# Designing a minibinder against a PqqD family chaperone

The target is a lasso peptide biosynthesis PqqD family chaperone from Actinomycetes.

Target sequence: MAWSLNDGVTVAETPDGVVLLDEREGRYWQLNDTGGVVLRSLLEGGGAERAVAELRRRYPSAGDVVAADVQKVVGRLKASGMVRDES

Starting binder: MTVKEELRRFLREARKYTQEPDDPYFYASIDEDGEPIRLTNDPIREKDREKVYRLFRRLQRFVEENR

A model of the two together, with the target as the first chain:
Amino acid sequence: MAWSLNDGVTVAETPDGVVLLDEREGRYWQLNDTGGVVLRSLLEGGGAERAVAELRRRYPSAGDVVAADVQKVVGRLKASGMVRDES
Amino acid sequence: MTVKEELRRFLREARKYTQEPDDPYFYASIDEDGEPIRLTNDPIREKDREKVYRLFRRLQRFVEENR
């Protein structure tokens, strides 16, 4: 599955979090480190599945909750106009 | 100055030009021991957009220079 930043959206990635600037709508979004894992996986072609695998590795007690939470975040990023699904 | 300190500076300064979000904070809790996935929305006051864009470009440049 291929994902990209939507038109007019730019990013500043730091080890402690990500800021996305939406110049078309005049807003910015903040993601923490775990949110950055999700975003990076999408933009690098790994999809939600790679994000789930990485977060399950970091938080082994989370189990099945990780997949649901990643899907919620992906849905929110898409609905907010930050990313688009190109598949 | 570190990339962490520059990010904090951006967030502190940019919030002076934001208004009440139309979307609330979003949390996706991962587990009992881990850090949740956190996503927040910060709408910029229309007349102050260029001020925030300038702050953001400073952050981006600093990140690039300190990779």
């Amino acid at each position: 599955m291929a994902w990209s930043l939507n038109d007019g959206v730019t990013v500043a990635e730091t080890p402690d979090g990500v800021v996305l600037l939406d110049e078309r709508e005049g807003r910015y979004w903040q993601l923490n480190d775990t949110g950055g894992v999700v975003l990076r996986s999408l933009l690098e072609g790994g999809g939600a599945e790679r994000a789930v695998a990485e977060l399950r590795r970091r938080y082994p007690s989370a189990g099945d909750v990780v997949a649901a939470d990643v899907q919620k975040v992906v849905g929110r990023l898409k609905a907010s106009g930050m990313v688009r699904d190109e598949s | 100055m570190t990339v962490k300190e520059e990010l904090r500076r951006f967030l502190r300064e940019a919030r002076k030009y934001t208004q009440e979000p139309d979307d609330p904070y979003f949390y996706a809790s991962i587990d009992e021991d881990g850090e949740p996935i956190r996503l927040t929305n910060d709408p910029i006051r229309e007349k102050d957009r260029e001020k925030v864009y300038r702050l953001f470009r400073r952050l981006q440049r600093f990140v690039e220079e300190n990779r």

Every structure and binding outcome here is a computed prediction, and none has been measured in an experiment.

## The binder's helices and the target's strands

The first design carries P24F/F56Y, and computed binding goes down. In the binder's second helix, F56 lies against target T10, V11, A12, V19 and L21. Tyrosine keeps these neighbours and adds hydrogen bonds, mostly to backbone, which may not repay the cost of burying a hydroxyl. In a binder loop, F24 rests on target R76 but loses proline's backbone hydrogen bond to it. The starting sequence remains the working design.

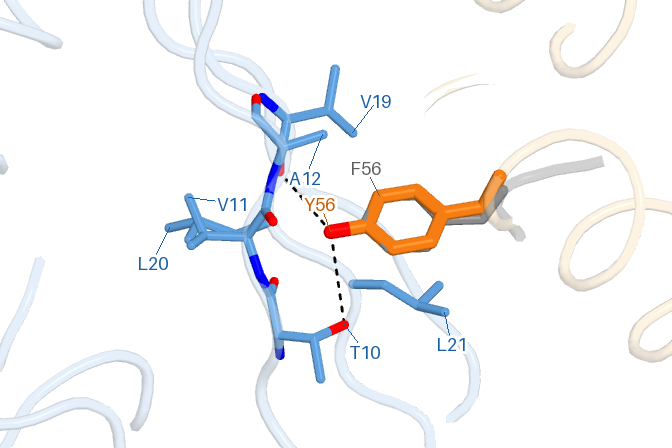
F56Y beside target T10, V11, A12, V19 and L21, with the old side chain gray, the new one orange and target residues blue. Dashes in these pictures mark polar contacts in a single prediction; a bond that most other predictions lack is treated as absent in the text.

S29A/Y53I is predicted to destabilize the complex. Binder Y53, in the second helix, covers target L21 and E23 and hydrogen-bonds to the E23 backbone. Isoleucine keeps only the packing against E23, suggesting that a ring spans this patch better. On the binder's first strand, A29 gains a backbone hydrogen bond to target D69, but neither swap is kept.

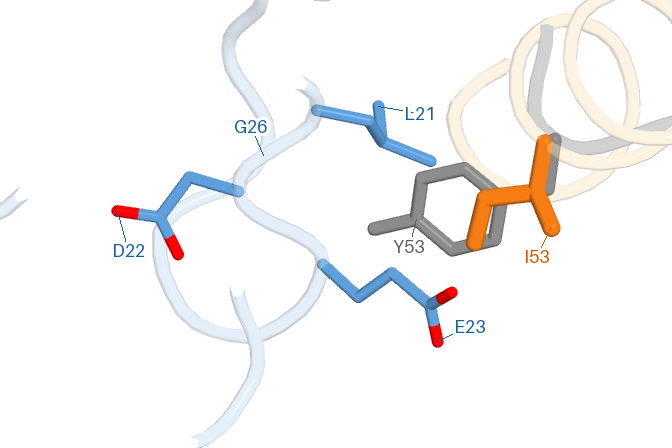
Y53I with target L21, D22, E23 and G26.

With L7I/Q60E, computed binding falls. L7, in the binder's first helix, meets target T14 and D16, whereas isoleucine turns toward target V19. In the second helix, Q60 hydrogen-bonds to the backbone of target V11, and glutamate makes no lasting contact, perhaps because it lacks the amide's hydrogen bond donor.

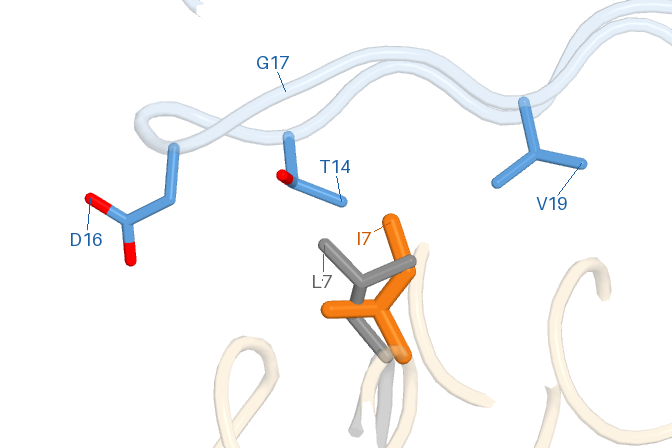
L7I among target T14, D16, G17 and V19.

R38Q/L59G sends computed binding sharply down. R38, on the binder's second strand, pairs its backbone with target N32 and also leans on it, while L59 in the second helix touches target A12. The swapped binder cannot be placed reliably, so its contacts are unknown. Glycine could both remove packing and loosen the helix.

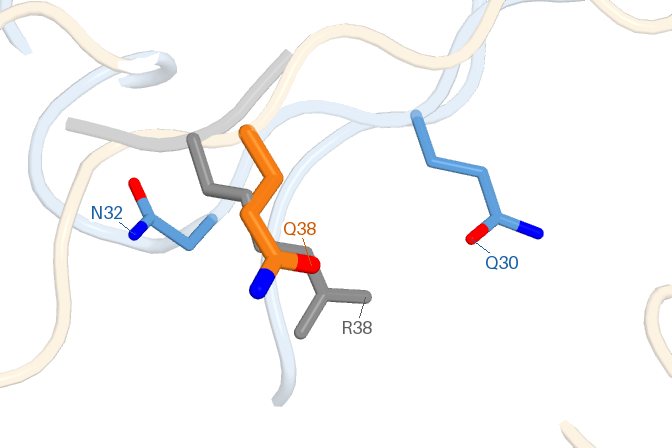
R38Q near target Q30 and N32.

E32R/F56Y lowers computed binding. Binder loop position 32 only grazes target S61 with either charge. Y56 again adds hydrogen bonds around target T10 to A12, but no longer packs against target V11, and binder D42 loses its hydrogen bond to target Q30. Both tyrosine designs suggest that this site prefers a plain nonpolar ring, though neither isolates the swap.

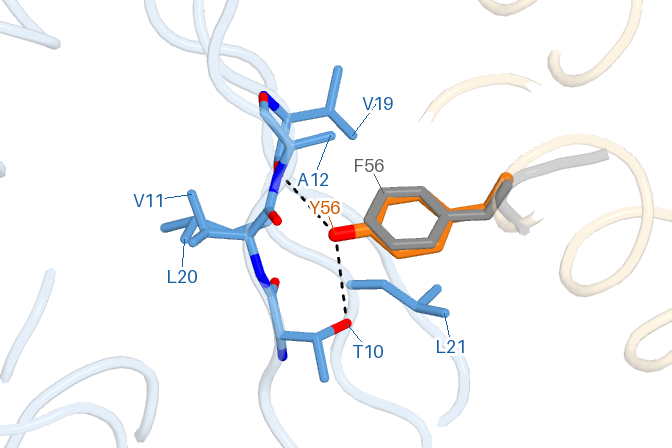
F56Y against target T10 to A12 and V19 to L21.

D23N/L59V is predicted to destabilize the complex greatly. Binder loop residue D23 forms a salt bridge with target R76, and neutral asparagine finds no steady partner. The shorter V59 scarcely reaches target A12, where leucine sat. Either loss could matter, and new packing of binder L7 and L11 on target V19 does not compensate.

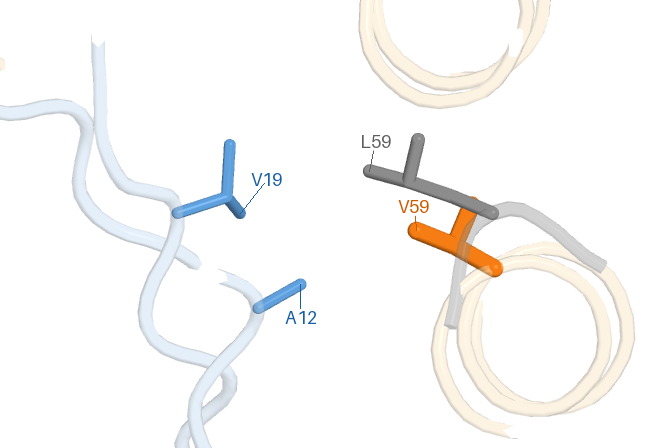
L59V beside target A12 and V19.

Computed binding drops steeply for L7Y/L59S. Y7 keeps target T14 and exchanges D16 for V19, while binder F10 loses its hold on that valine. Small, polar S59 gives up target A12. Glycine, valine and serine at binder position 59 have each accompanied a large drop, so leucine's reach and preference for helices probably matter, although each came with another swap.

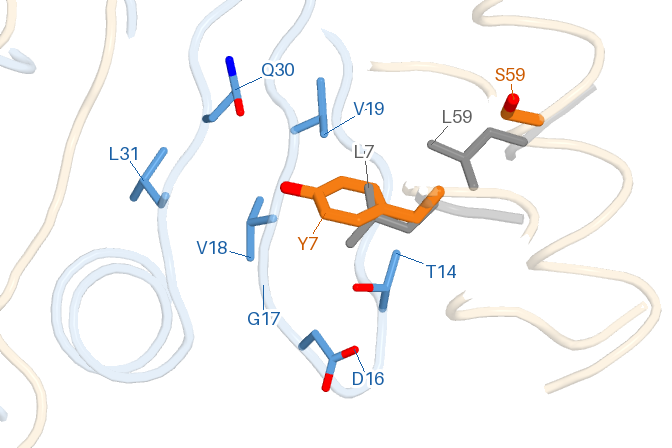
L7Y/L59S with target T14, D16, V19, Q30 and nearby residues.

F10Y/Q60H takes computed binding down. In the first helix, Y10 touches target V19 and Y28 just as phenylalanine does, so its contacts explain little. H60 rests on target A12 and loses glutamine's hydrogen bond to the V11 backbone. That loss is shared with Q60E and is a plausible cause.

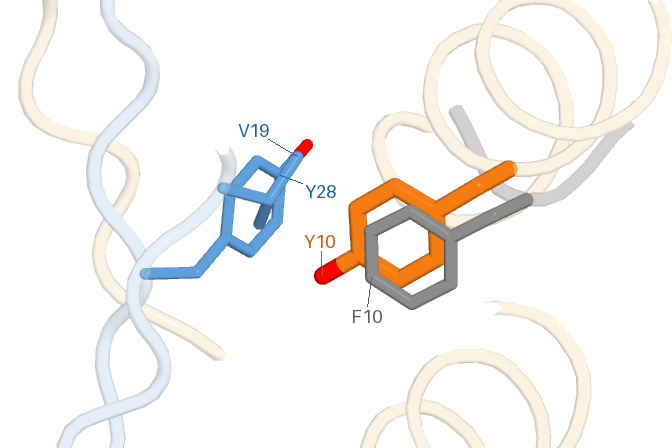
F10Y next to target V19 and Y28.

## Around target R27, Y28 and W29

For D22Q/Y53K, the prediction is a much less stable complex. In the working design, loop residue D22 forms a salt bridge with target R27, and Y53 lies over target L21 and E23. No dependable arrangement emerges after the swaps. Removing the charge or trading a flat ring for a flexible lysine could each contribute.

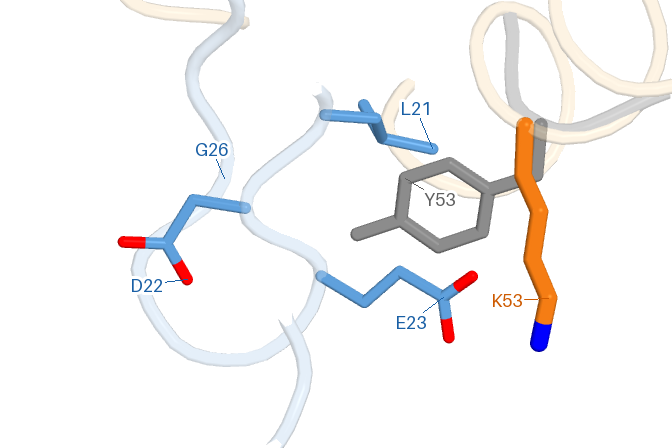
Y53K near target L21, D22, E23 and G26.

D23F/E32Q brings computed binding far down. F23 settles against target W29 and R76 in place of aspartate's salt bridge, while Q32 loses only a faint touch on target S61. Together with D23N, this suggests that the starting binder benefits from a negative charge near target R76, and that aromatic packing is a poor substitute.

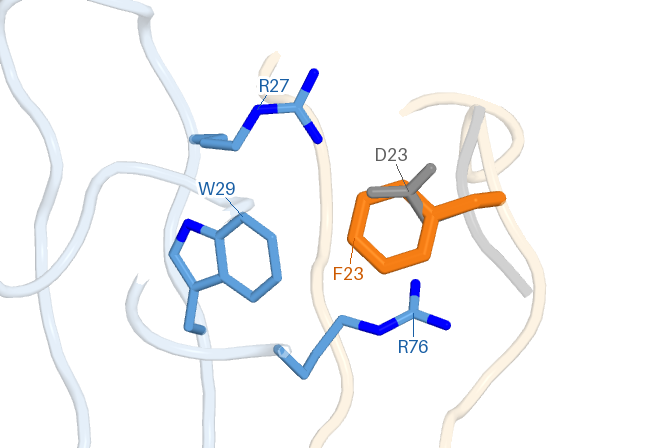
D23F with target R27, W29 and R76.

P43L/F56L is predicted to destabilize the complex. At the end of the second strand, L43 packs against target R27, which proline only brushed. L56 keeps target T10, V19 and L21 but lets go of V11 and A12. Being nonpolar seems insufficient here without the breadth of the ring.

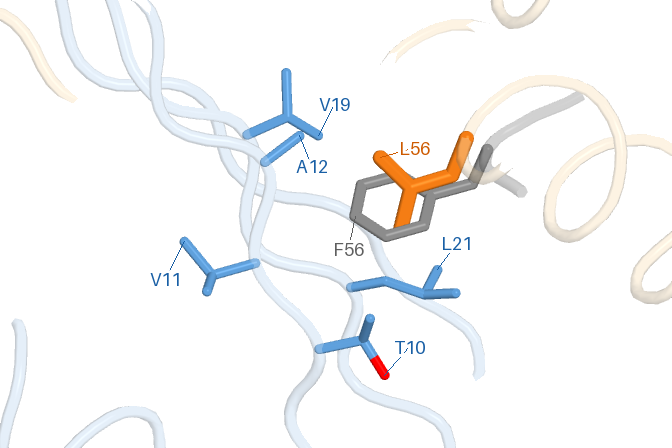
F56L among target T10, V11, A12, V19 and L21.

With N41W/I44Y, computed binding plunges. Binder N41, on the second strand, hydrogen-bonds to target R27 and touches W29. Just past the strand, I44 pairs its backbone with target G26 and fits against G26, R27 and Y28. The new complex is too uncertain to read, but the bulky rings may crowd the strand pairing.

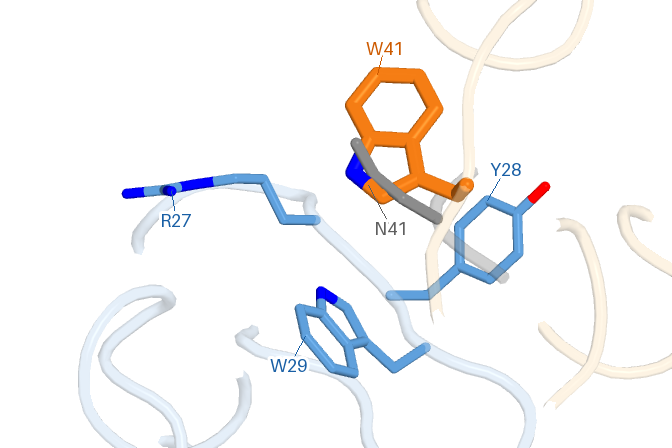
N41W beside target R27, Y28 and W29.

R15K/T18P is predicted to be strongly destabilizing. Binder R15, in the first helix, only skims target Y28, while T18 in the following loop sits against it. The new contacts cannot be assigned with confidence. Proline restricts the backbone and removes an amide hydrogen, so it may distort the exit from the helix.

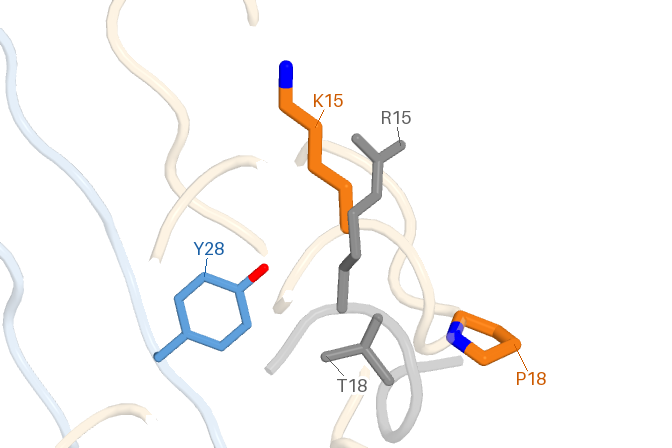
R15K/T18P around target Y28.

Computed binding declines with L11M/A28D. In the first helix, M11 retains leucine's contact with target Q30, though binder D42 loses its hydrogen bond there. On the first strand, A28 touches target D69 and aspartate hardly does, plausibly because the like charges repel. The working design is still the starting sequence.

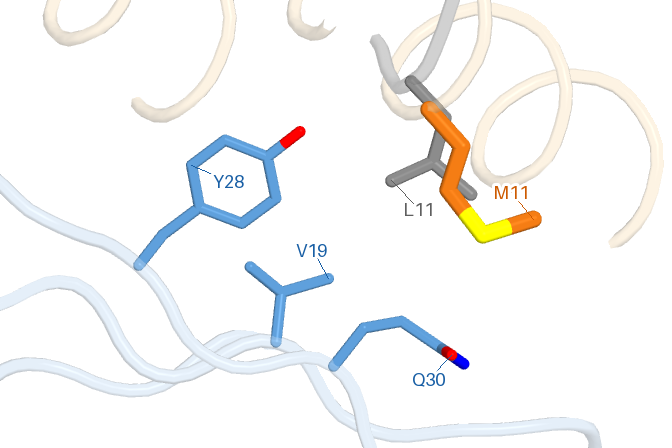
L11M with target V19, Y28 and Q30.

## The binder's strands and their neighbours

With T40R/Y53F, computed binding goes up. On the second strand, R40 preserves the backbone pairing with target Q30 and replaces threonine's side-chain hydrogen bond with packing. F53 still covers target L21 and E23 without tyrosine's hydrogen bond. Alongside the isoleucine and lysine designs, this suggests that the ring matters more than the hydroxyl, although the gain cannot be assigned to either swap. Binder L39 shifts from target R76 to V73, and binder D22 loses its salt bridge to target R27. This becomes the working design.

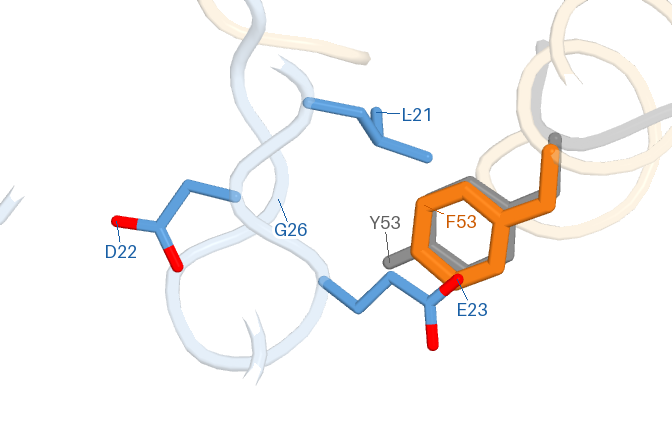
Y53F against target L21, D22, E23 and G26.

Adding E35Y/P36V is predicted to stabilize the complex. In the working design, E35 on the second strand hydrogen-bonds to target N32 and touches T34 and Y59. Tyrosine instead lies against target Y59, A62 and D69 and hydrogen-bonds to D69. A neutral ring with a polar tip may suit this partly nonpolar, partly acidic surface. V36 keeps proline's backbone hydrogen bonds to target N32 and T34, and valine's preference for strands could also help. Both swaps are carried forward, despite lost contacts such as binder I30 with target Y59.

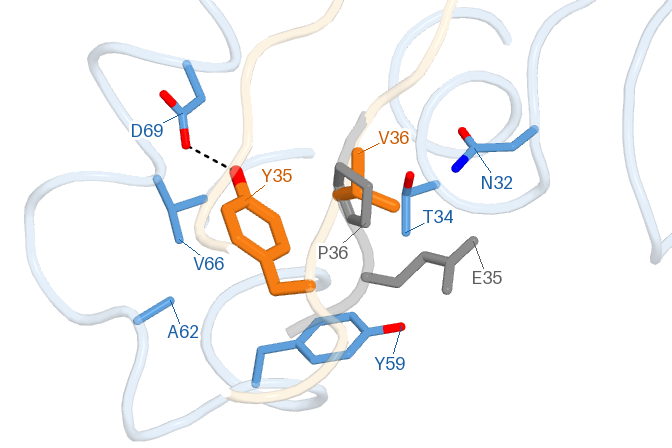
E35Y/P36V with target N32, T34, Y59, A62, V66 and D69.

S29H/L39I raises computed binding again. Serine on the first strand hardly reaches target D69, whereas histidine packs against it and forms a hydrogen bond. On the second strand, I39 keeps leucine's contacts with target W29 and L31 and exchanges V73 and L77 for R76. The longer polar side chain and the strand-favoring isoleucine are both plausible contributors, and both join the working design.

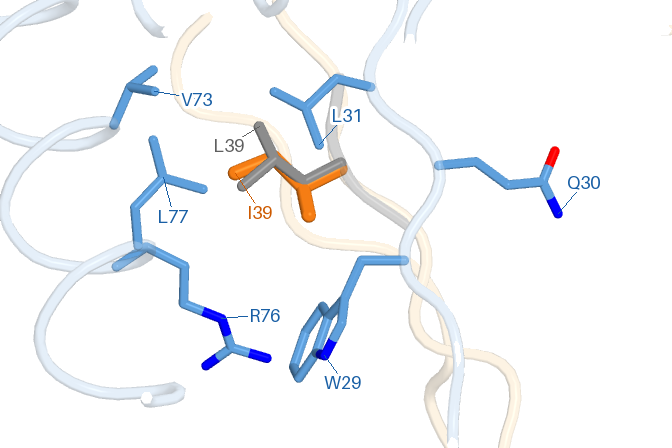
L39I among target W29, L31, V73, R76 and L77.

R38L/F56G is predicted to destabilize the complex severely. The swaps remove the arginine lying against target N32 and the ring spanning target T10 to A12, V19 and L21. No trustworthy placement results. Glycine probably empties that patch and weakens the helix, but both replacements of binder R38 came with a helix glycine, so the arginine's own importance is unresolved. Neither swap is kept.

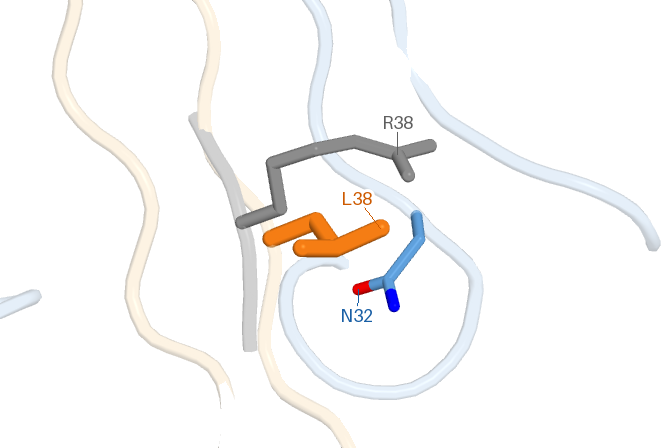
R38L beside target N32.

## The whole interface

The best design carries S29H/E35Y/P36V/L39I/T40R/Y53F, and its computed binding is far above that of the start.

Final sequence: MTVKEELRRFLREARKYTQEPDDPYFYAHIDEDGYVIRIRNDPIREKDREKVFRLFRRLQRFVEENR

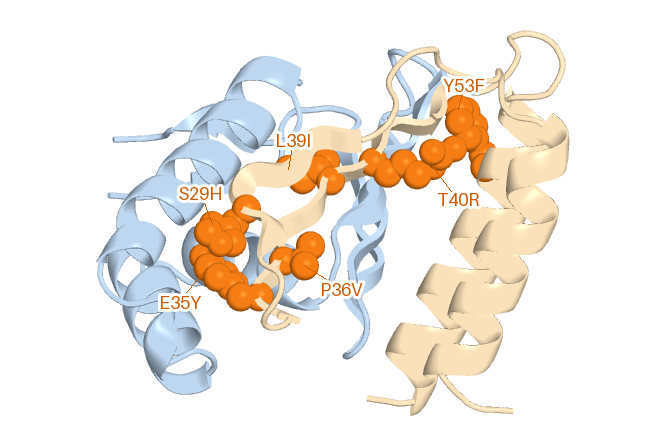
The final complex, with the target pale blue, the binder pale orange and the side chains that differ from the start as orange spheres.

The predictions favor a binder that pairs its backbone along the target's strand edge, with binder positions 38, 40, 42 and 44 meeting target N32, Q30, Y28 and G26. Along this strand, they favor valine at 36 and a branched nonpolar residue at 39 against target W29 and L31, and they accept arginine at 40. Near target D69, they favor rings that can hydrogen-bond, as binder H29 and Y35 do. These swaps arrived in pairs, so their separate shares are unknown.

On the second helix, the favored side chains are phenylalanine at 53 over target L21 and E23, phenylalanine at 56 across the patch around target V19, leucine at 59 against target A12, and glutamine at 60 toward the target V11 backbone. On the first helix, nonpolar L7, F10 and L11 cover target T14, V19, Y28 and Q30.

The predictions argue against shrinking binder positions 56 or 59, adding a hydroxyl at 56, or removing the ring at 53. More tentatively, they disfavor bulky rings at 41 and 44, proline at 18, and an acid facing target D69. They also favor leaving binder D23 alone, although its salt bridge is not among the final contacts. Extra hydrogen bonds alone do not reliably raise computed binding, which appears to depend on keeping the strand pairing and the nonpolar fit intact.